The target is a response regulator from Cytophagales.

Target sequence: MDKKSVLVVDDERDICMILSAMLEKKGFDVSVAYSHETAEKIIDEIKNKSIAFIDINLPDGDGYSLATRLKKKSNDAIVYLISARETPEDSDLKQSMADGFISKPFSKKEIFEAINNEEL

Starting nanobody, numbered sequentially from its first residue: QVQLQESGGGLVQPGGSLRLSCAASGRLDSDSLDSWFRQAPGKEREFVATAFVDMDEVFYADSVQGRFTVSRDNAKNTVYLQMNSLKPEDTAVYYCAIFNLSVKAGYTSYWGQGTQVTVSS

Modelled complex:
């Protein structure tokens, strides 16, 4: 049986390393992607229920399409979009099938509260 | 602007200890992360530890968990990395970094110049 999986998609490598360390300490199995292309490959191989934090703004694509891809691959996946921009329009969020949105700047508390709320 | 100065590196035998310091000048926001990274020759930079400015919680890489401890002296605006039970595998240049996550439209990072730690018989 596998640990609960978390996918972190953000082109800021050092932030990804920090988030991975935090989540691994809480018992999650963390996968990291720094680009849209790499994230697609990881998503296509996901076999477990997963939680994902996906930056909307990636150097080679947007995170909305990744959210849709993950939800179609695993309908029970929990997907949060992350952005430094204003809250996405409701139509964009709904079309992506994401479960929620977290604004940058974010805190440790916001990340873990999102995980806990979706698991409860 | 924040400027970072590391100190305390050196040569130590296996099993020994060192304390690294990272003195910061300038303002720090409450949403900043104080981090330590290291880079051994020929390897990619790796995460060592990170903490929020208020030291609410500190997160360590598995390779250093239980051996390294982060602390902070707020009066001196200085972060410390206490390294115990050092191994040859800990040999690297150690960098302190501060990530300001409250800066809109991208985050800002500040890096020190690095301090060499060498663990050798």
């Amino acid at each position: 049986m596998d640990k609960k999986s978390v996918l972190v998609v953000d082109d800021e490598r050092d932030i990804c390393m920090i988030l991975s360390a935090m989540l691994e300490k809480k018992g999650f199995d963390v996968s990291v992607a720094y680009s849209h292309e790499t994230a697609e490959k990881i998503i296509d191989e996901i076999k477990n229920k997963s939680i994902a934090f996906i930056d909307i703004n990636l150097p080679d694509g947007d995170g909305y399409s990744l959210a849709t891809r993950l939800k179609k691959k695993s309908n029970d996946a929990i997907v949060y979009l992350i952005s430094a921009r204003e809250t996405p329009e409701d139509s964009d969020l709904k079309q992506s099938m994401a479960d929620g949105f977290i604004s940058k700047p974010f805190s440790k508390k916001e990340i873990f509260e999102a995980i806990n709320n979706e698991e409860l | 602007q924040v400027q970072l100065q590391e100190s305390g590196g050196g040569l130590v035998q296996p099993g020994g200890s060192l304390r690294l310091s990272c003195a910061a000048s300038g303002r720090l926001d409450s949403d900043s992360l104080d981090s330590w990274f290291r880079q051994a020759p020929g390897k990619e930079r790796e995460f060592v530890a990170t903490a929020f400015v208020d030291m609410d919680e500190v997160f360590y890489a598995d390779s250093v968990q239980g051996r390294f401890t982060v602390s902070r002296d707020n009066a001196k605006n200085t972060v410390y990395l206490q390294m115990n039970s050092l191994k040859p595998e800990d040999t690297a240049v150690y960098y302190c970094a501060i990530f300001n996550l409250s800066v809109k439209a991208g985050y800002t990072s500040y890096w020190g110049q690095g301090t060499q730690v060498t663990v050798s018989s």

Every change in binding described here is a computed prediction, as are the structures themselves; nothing has been measured.

## Mutant 1: F52N

In comparison to the starting design, the binder carrying F52N shows no predicted change in affinity for the target. The starting design remains the best design so far. Position 52 is in CDR2, where the binder's F52 rests against the target's K108. N52 only grazes that lysine. Elsewhere, the binder's L33 loses I18 and its D56 loses a salt bridge with K108, while its Y107 gains contact with the target's F106. Asparagine is small and polar, so it cannot replace the greasy surface of phenylalanine; the new contact at F106 may offset part of that loss.

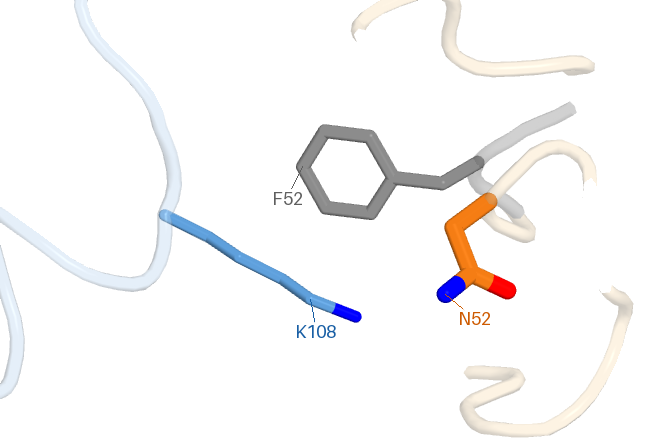
Close-up of F52N, with the old side chain in gray, the new one in orange and the target's K108 in blue. Here and below, any dashes link polar atoms that lie close in one sampled model; the description keeps to bonds found in a majority of the models.

## Mutant 2: T50V, F59L, S102G

Variant T50V, F59L, S102G -> predicted affinity loss. The starting design stays the best design so far. Before the change, the binder's T50 sits against I18 of the target, F59 covers M22, K25 and K108, and S102 in CDR3 lightly meets P105. The model gives no reliable placement for the mutant, so there are no new contacts to compare. The three mutations arrive together, and the loss cannot be assigned to any one of them.

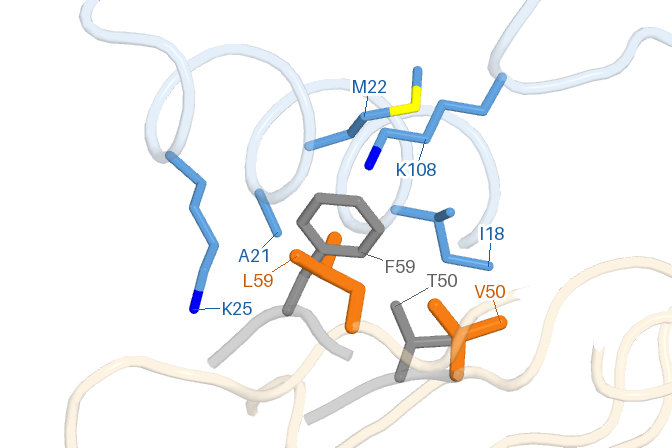
Close-up of T50V and F59L, with the target's I18, A21, M22, K25 and K108.

## Mutant 3: F59Y

The F59Y substitution is predicted to be neutral with respect to affinity for the target, and the starting design is kept. F59, in CDR2, lies over the target's M22, K25 and K108. Y59 still covers M22 and K25, adds A21, and now reaches K108 through a hydrogen bond instead of packing. Tyrosine keeps the aromatic ring and adds a hydroxyl, which probably explains why one kind of contact can stand in for the other.

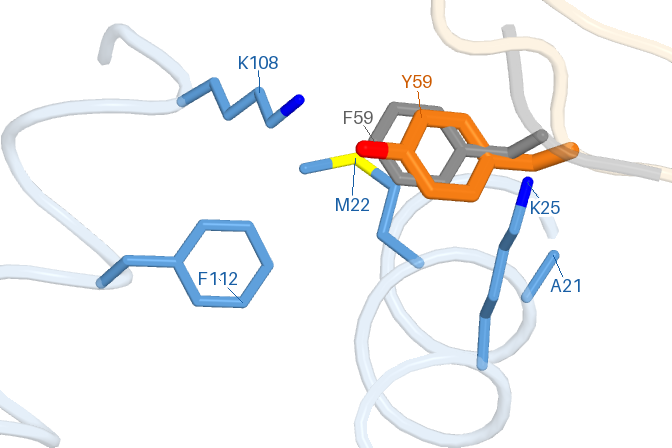
Close-up of F59Y, with the target's A21, M22, K25, K108 and F112.

## Mutant 4: A105G

Predicted binding affinity following A105G turns out higher, and the mutant becomes the best design so far. Position 105 is in CDR3. A105 has no steady contact with the target, and G105 makes only light contact with A84 and R85. Such faint contacts hardly explain the gain. Glycine is smaller and more flexible than alanine, so the loop may settle more easily, but that is an inference.

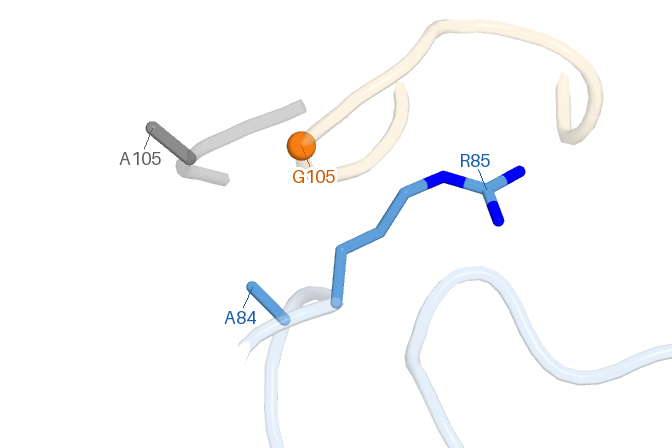
Close-up of A105G, with the target's A84 and R85.

## Mutant 5: N100T, L101R, Y107L

In comparison to the best design so far, the binder carrying N100T, L101R and Y107L shows a predicted gain in affinity for the target. It becomes the new best. All three positions are in CDR3, and the whole binder shifts in its predicted pose.

T100 touches P105 only faintly, where N100 had no steady contact. L101 merely brushes P105 and F106, whereas R101 hydrogen-bonds to the target's backbone at A84 and K104. Y107 sits against E12 and I15; L107 keeps I15 and adds A84, K104 and P105. In the new pose the binder's L33 trades I18 for P105 and F106, and F52 also reaches F106. On the losing side, V58 gives up a backbone hydrogen bond to K25, and D62 no longer sits near the like-charged E24.

The polar arginine is a plausible contributor, since it can bond to exposed backbone where leucine cannot. Still, the gain belongs to the trio until a single mutation separates them.

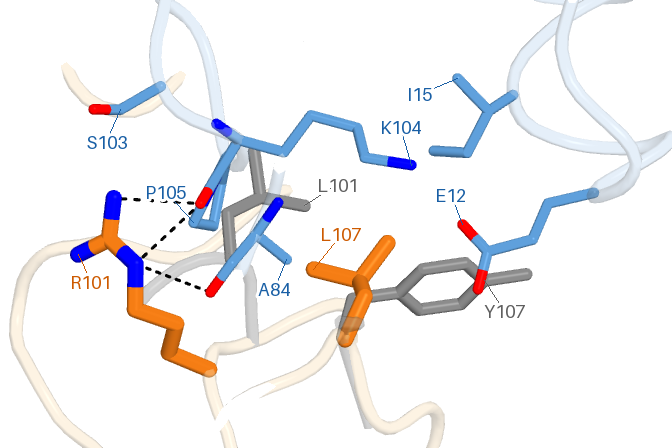
Close-up of L101R and Y107L, with the old binder laid onto the new pose and the target's E12, I15, A84, S103, K104 and P105.

## Mutant 6: F52I

Variant F52I -> predicted affinity loss. The mutant is dropped. In the shifted pose, F52 is busier than it was at the start, covering the target's M22, F106, S107 and K108. I52 keeps only M22 and S107, and the neighboring L33 loses F106. Isoleucine is greasy but smaller and not aromatic, so it probably cannot span the same patch. F52N looked neutral earlier, but there F52 had only K108 to lose.

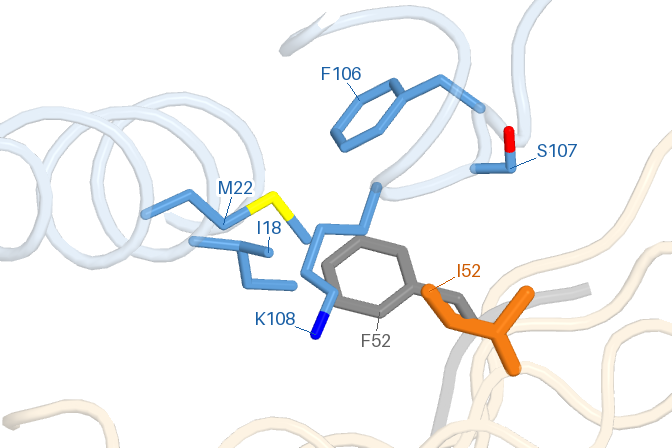
Close-up of F52I, with the target's I18, M22, F106, S107 and K108.

## Mutant 7: F59D

The F59D substitution is predicted to be neutral with respect to affinity for the target, and the best design so far stands. F59 now lies against A21, M22 and K25. D59 gives up A21, stays against M22, hydrogen-bonds to that residue's backbone, and forms salt bridges with K25 and K108. Elsewhere, the binder's Y60 gains a backbone hydrogen bond to K25, and F99 gains I18. A negative charge beside two lysines is a reasonable exchange for lost greasy surface.

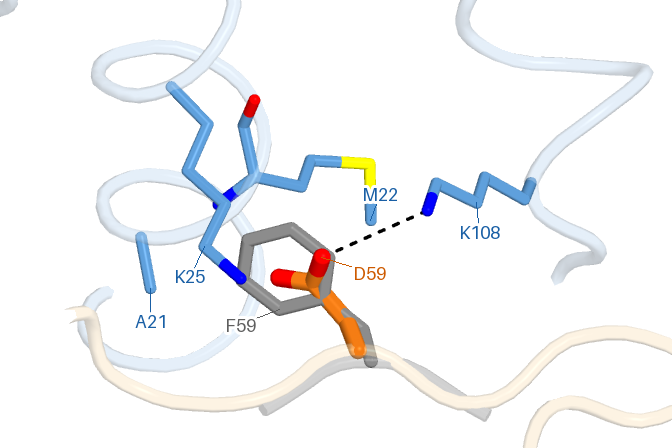
Close-up of F59D, with the target's A21, M22, K25 and K108.

## Mutant 8: F59Y

Predicted binding affinity following F59Y turns out unchanged, this time in the shifted pose, and the mutant is not carried forward. Y59 keeps all three of the phenylalanine's neighbors, A21, M22 and K25, and its side chain adds hydrogen bonds to the target's backbone at A21 and M22. The binder's D62 also comes to rest against K25. The ring is preserved, and the extra polar contacts bring no visible benefit in the prediction.

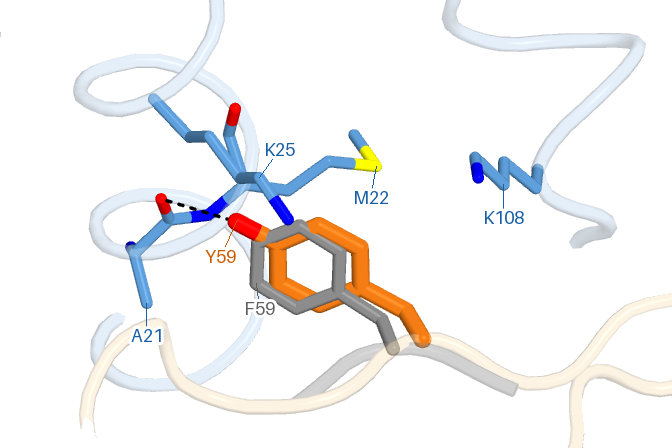
Close-up of F59Y in the shifted pose, with the target's A21, M22, K25 and K108.

## Mutant 9: F59V

In comparison to the best design so far, the binder carrying F59V shows no predicted change in affinity for the target. The best design is retained. V59 keeps A21 and M22 but no longer reaches K25, while the binder's F99 gains I18. Valine is greasy but much smaller than phenylalanine, so the shorter reach makes sense. The contact with K25 seems dispensable here.

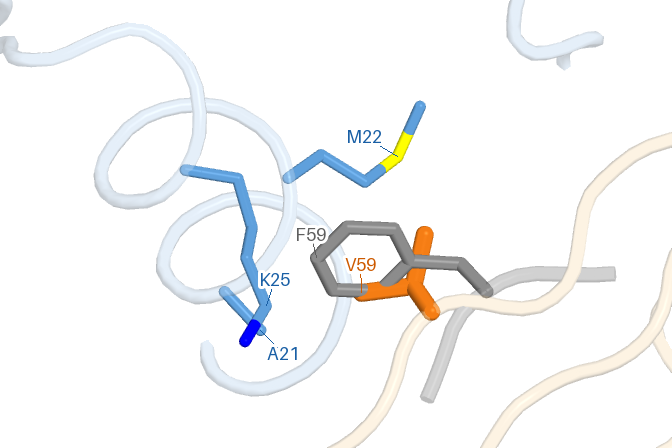
Close-up of F59V, with the target's A21, M22 and K25.

## Mutant 10: T50Y

Variant T50Y -> large predicted affinity loss. The mutant is discarded. The binder's T50 sits in CDR2 against the target's I18. With Y50 the model offers no dependable placement, so the new contacts cannot be read. Tyrosine is far bulkier than threonine, and a likely reason is that this spot has no room for it.

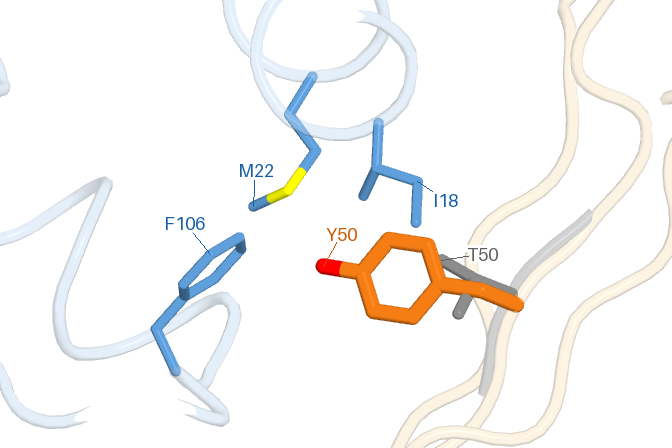
Close-up of T50Y, with the target's I18, M22 and F106.

## Mutant 11: F52V, E57A, G105P

The combined F52V, E57A and G105P substitution is predicted to reduce affinity for the target severely, and the best design so far is kept. V52 holds on to K108 but loses M22, F106 and S107. E57 forms a salt bridge with K108 and also lies against it; A57 only skims that lysine. P105 loses the light contact that G105 makes with A84 and R85.

Around them, the binder's L33 loses P105 and F106, and F59 loses A21. M55 gains K108 and K109, and F99 gains I18. Removing both an aromatic ring and a negative charge facing a lysine plausibly hurts, but the three mutations cannot be told apart.

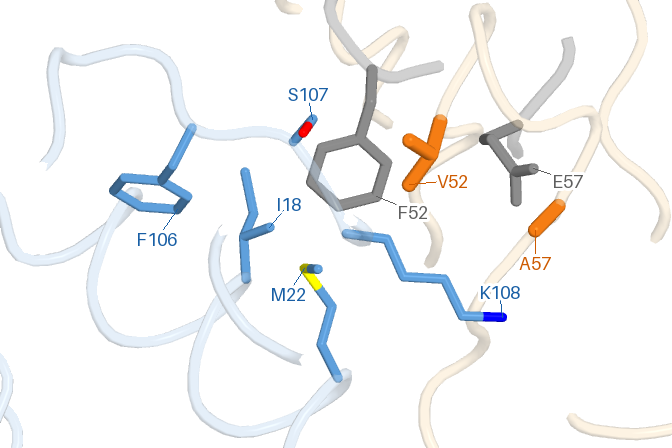
Close-up of F52V and E57A, with the target's I18, M22, F106, S107 and K108.

## Mutant 12: T100I

Predicted binding affinity following T100I turns out unchanged, so the best design so far stays in place. T100 has only a faint contact with the target's P105, and I100 has no steady contact at all. With so little at stake, swapping a small polar side chain for a greasy one probably matters little.

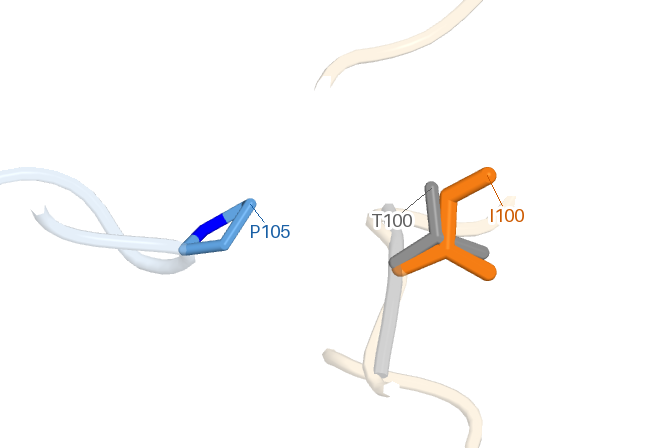
Close-up of T100I, with the target's P105.

## Mutant 13: R101Y

In comparison to the best design so far, the binder carrying R101Y shows a predicted loss of affinity for the target. It is not kept. R101 hydrogen-bonds to the target's backbone at A84 and K104. Y101 loses both bonds and lies against A84 instead, while the binder's L107 loses its own contact with A84. Tyrosine offers an aromatic face but not arginine's long, charged side chain, and the lost hydrogen bonds are the likely cost.

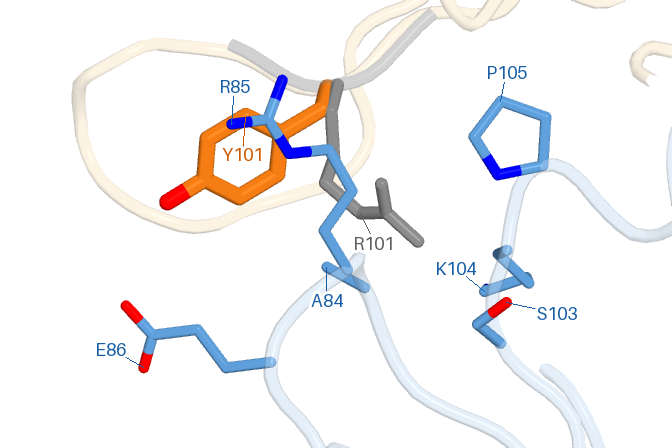
Close-up of R101Y, with the target's A84, R85, E86, S103, K104 and P105.

## Mutant 14: S35G

Variant S35G -> predicted affinity loss. The best design so far is unchanged. S35, at the CDR1 position, has only a slight contact with the target's I18, and G35 has none that lasts. The larger changes are in its neighbors: L33 loses P105, and T50 loses I18. Glycine makes a chain more flexible, so the mutation may act by loosening the residues around it, though the contacts do not prove this.

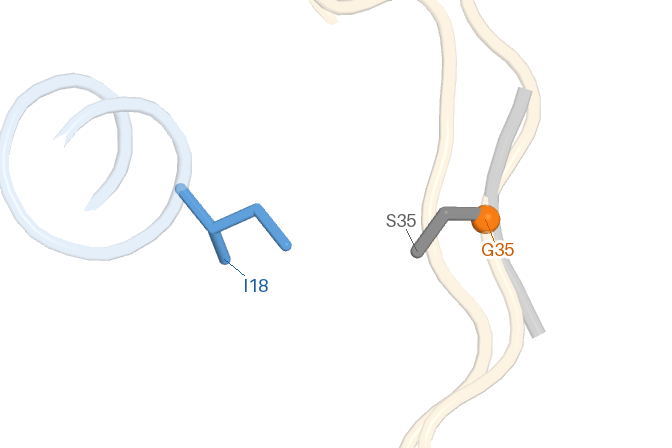
Close-up of S35G, with the target's I18.

## Mutant 15: L107Y

The L107Y substitution is predicted to be neutral with respect to affinity for the target, and the best design so far is retained. This restores the starting residue at 107, and the pose shifts again. L107 lies against I15, A84, K104 and P105. Y107 keeps I15 and P105, gains F106, and hydrogen-bonds to that residue's backbone.

Elsewhere, the binder's D31 gains S107, L33 returns from P105 and F106 to I18, D56 regains its salt bridge with K108, and F52 loses F106. Both side chains are large enough to cover this patch, which may be why either one serves.

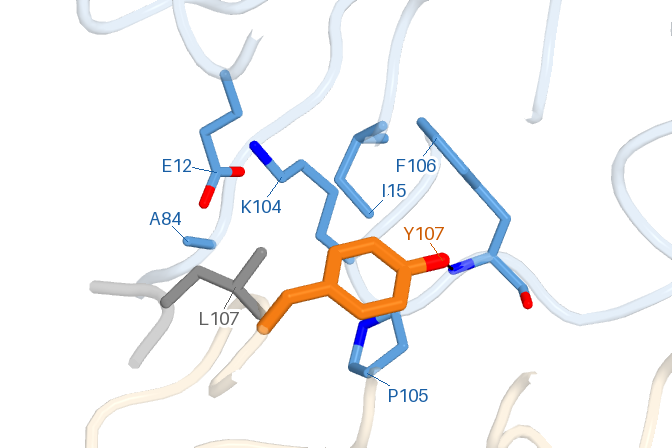
Close-up of L107Y, with the target's E12, I15, A84, K104, P105 and F106.

## Mutant 16: D31N

Predicted binding affinity following D31N turns out higher, and the mutant becomes the best design so far. Position 31 is in CDR1, and both D31 and N31 only lightly meet the target's P105. Elsewhere, R101 gains a hydrogen bond to S103 but loses the one to the backbone of A84, and T50 loses I18. The mutation removes a negative charge at nearly constant size, yet these mixed contacts do not clearly explain the gain.

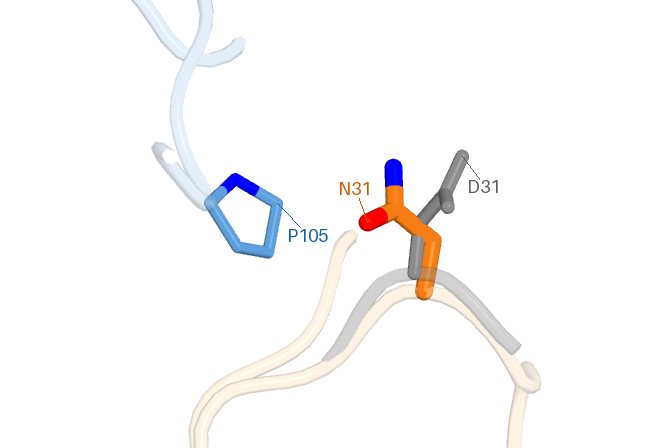
Close-up of D31N, with the target's P105.

## Mutant 17: V58T

In comparison to the best design so far, the binder carrying V58T shows a predicted gain in affinity for the target. It is carried forward. V58, in CDR2, has only a marginal contact with K108; T58 makes a hydrogen bond to that lysine through its backbone. Nearby, the binder's V53 now rests against P105, F106 and S107. Threonine is close to valine in size but more polar, and the gain may come from a small resettling of CDR2 rather than from the new side chain itself.

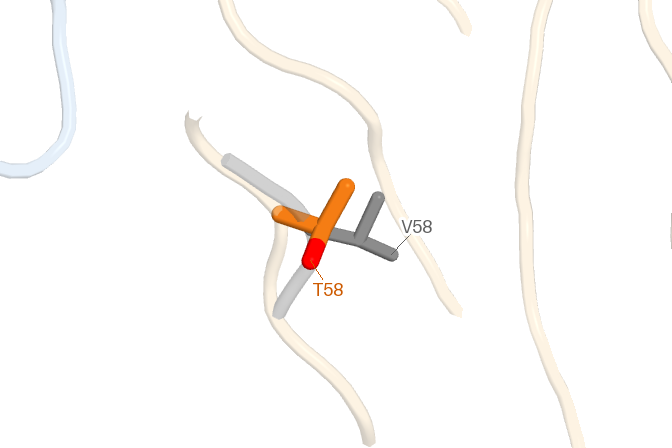
Close-up of V58T, where no target residue is close enough to be drawn.

## The final design

The last mutant is the overall best, with a predicted affinity far better than that of the starting design. It carries D31N, V58T, N100T, L101R, A105G and Y107L.

Final sequence: QVQLQESGGGLVQPGGSLRLSCAASGRLDSNSLDSWFRQAPGKEREFVATAFVDMDETFYADSVQGRFTVSRDNAKNTVYLQMNSLKPEDTAVYYCAIFTRSVKGGLTSYWGQGTQVTVSS

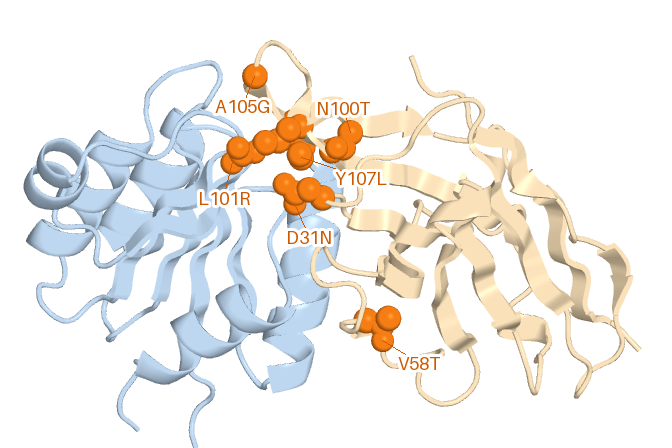
The whole final complex, with the target in pale blue, the binder in pale orange and the side chains that differ from the start as orange spheres.

## What this target wants from a binder

The predictions favor a greasy center with polar contacts around it. F37, F47 and F99 cover the target's helix residues D14, I15, M17, I18 and A21, while R45 forms a salt bridge with D14. These binder positions are never mutated, so their importance is inferred from contacts alone.

Position 52 favors a large aromatic side chain once the pose brings it over M22, F106, S107 and K108. Isoleucine loses there, and valine appears only in a losing trio. Position 101 favors arginine over tyrosine, probably because arginine can hydrogen-bond to the target's backbone at A84 and K104.

The target's lysines, K25 and K108, suit negative charge: E57 and D62 both make use of it in the final design. The case for keeping E57 is suggestive only, since E57A was never tried alone.

Other positions are forgiving. At 59, phenylalanine, tyrosine, aspartate and valine are all predicted to perform alike; leucine appears only in a losing trio. Position 107 accepts leucine or tyrosine, and position 100 accepts threonine or isoleucine.

Small changes away from the main contacts can also help: G105, N31 and T58 each bring a predicted gain, for reasons the contacts only partly show. What the predictions advise against is bulk at position 50, where tyrosine does great harm, and glycine at position 35. Proline at 105 is also suspect, though it was tried only alongside two other mutations.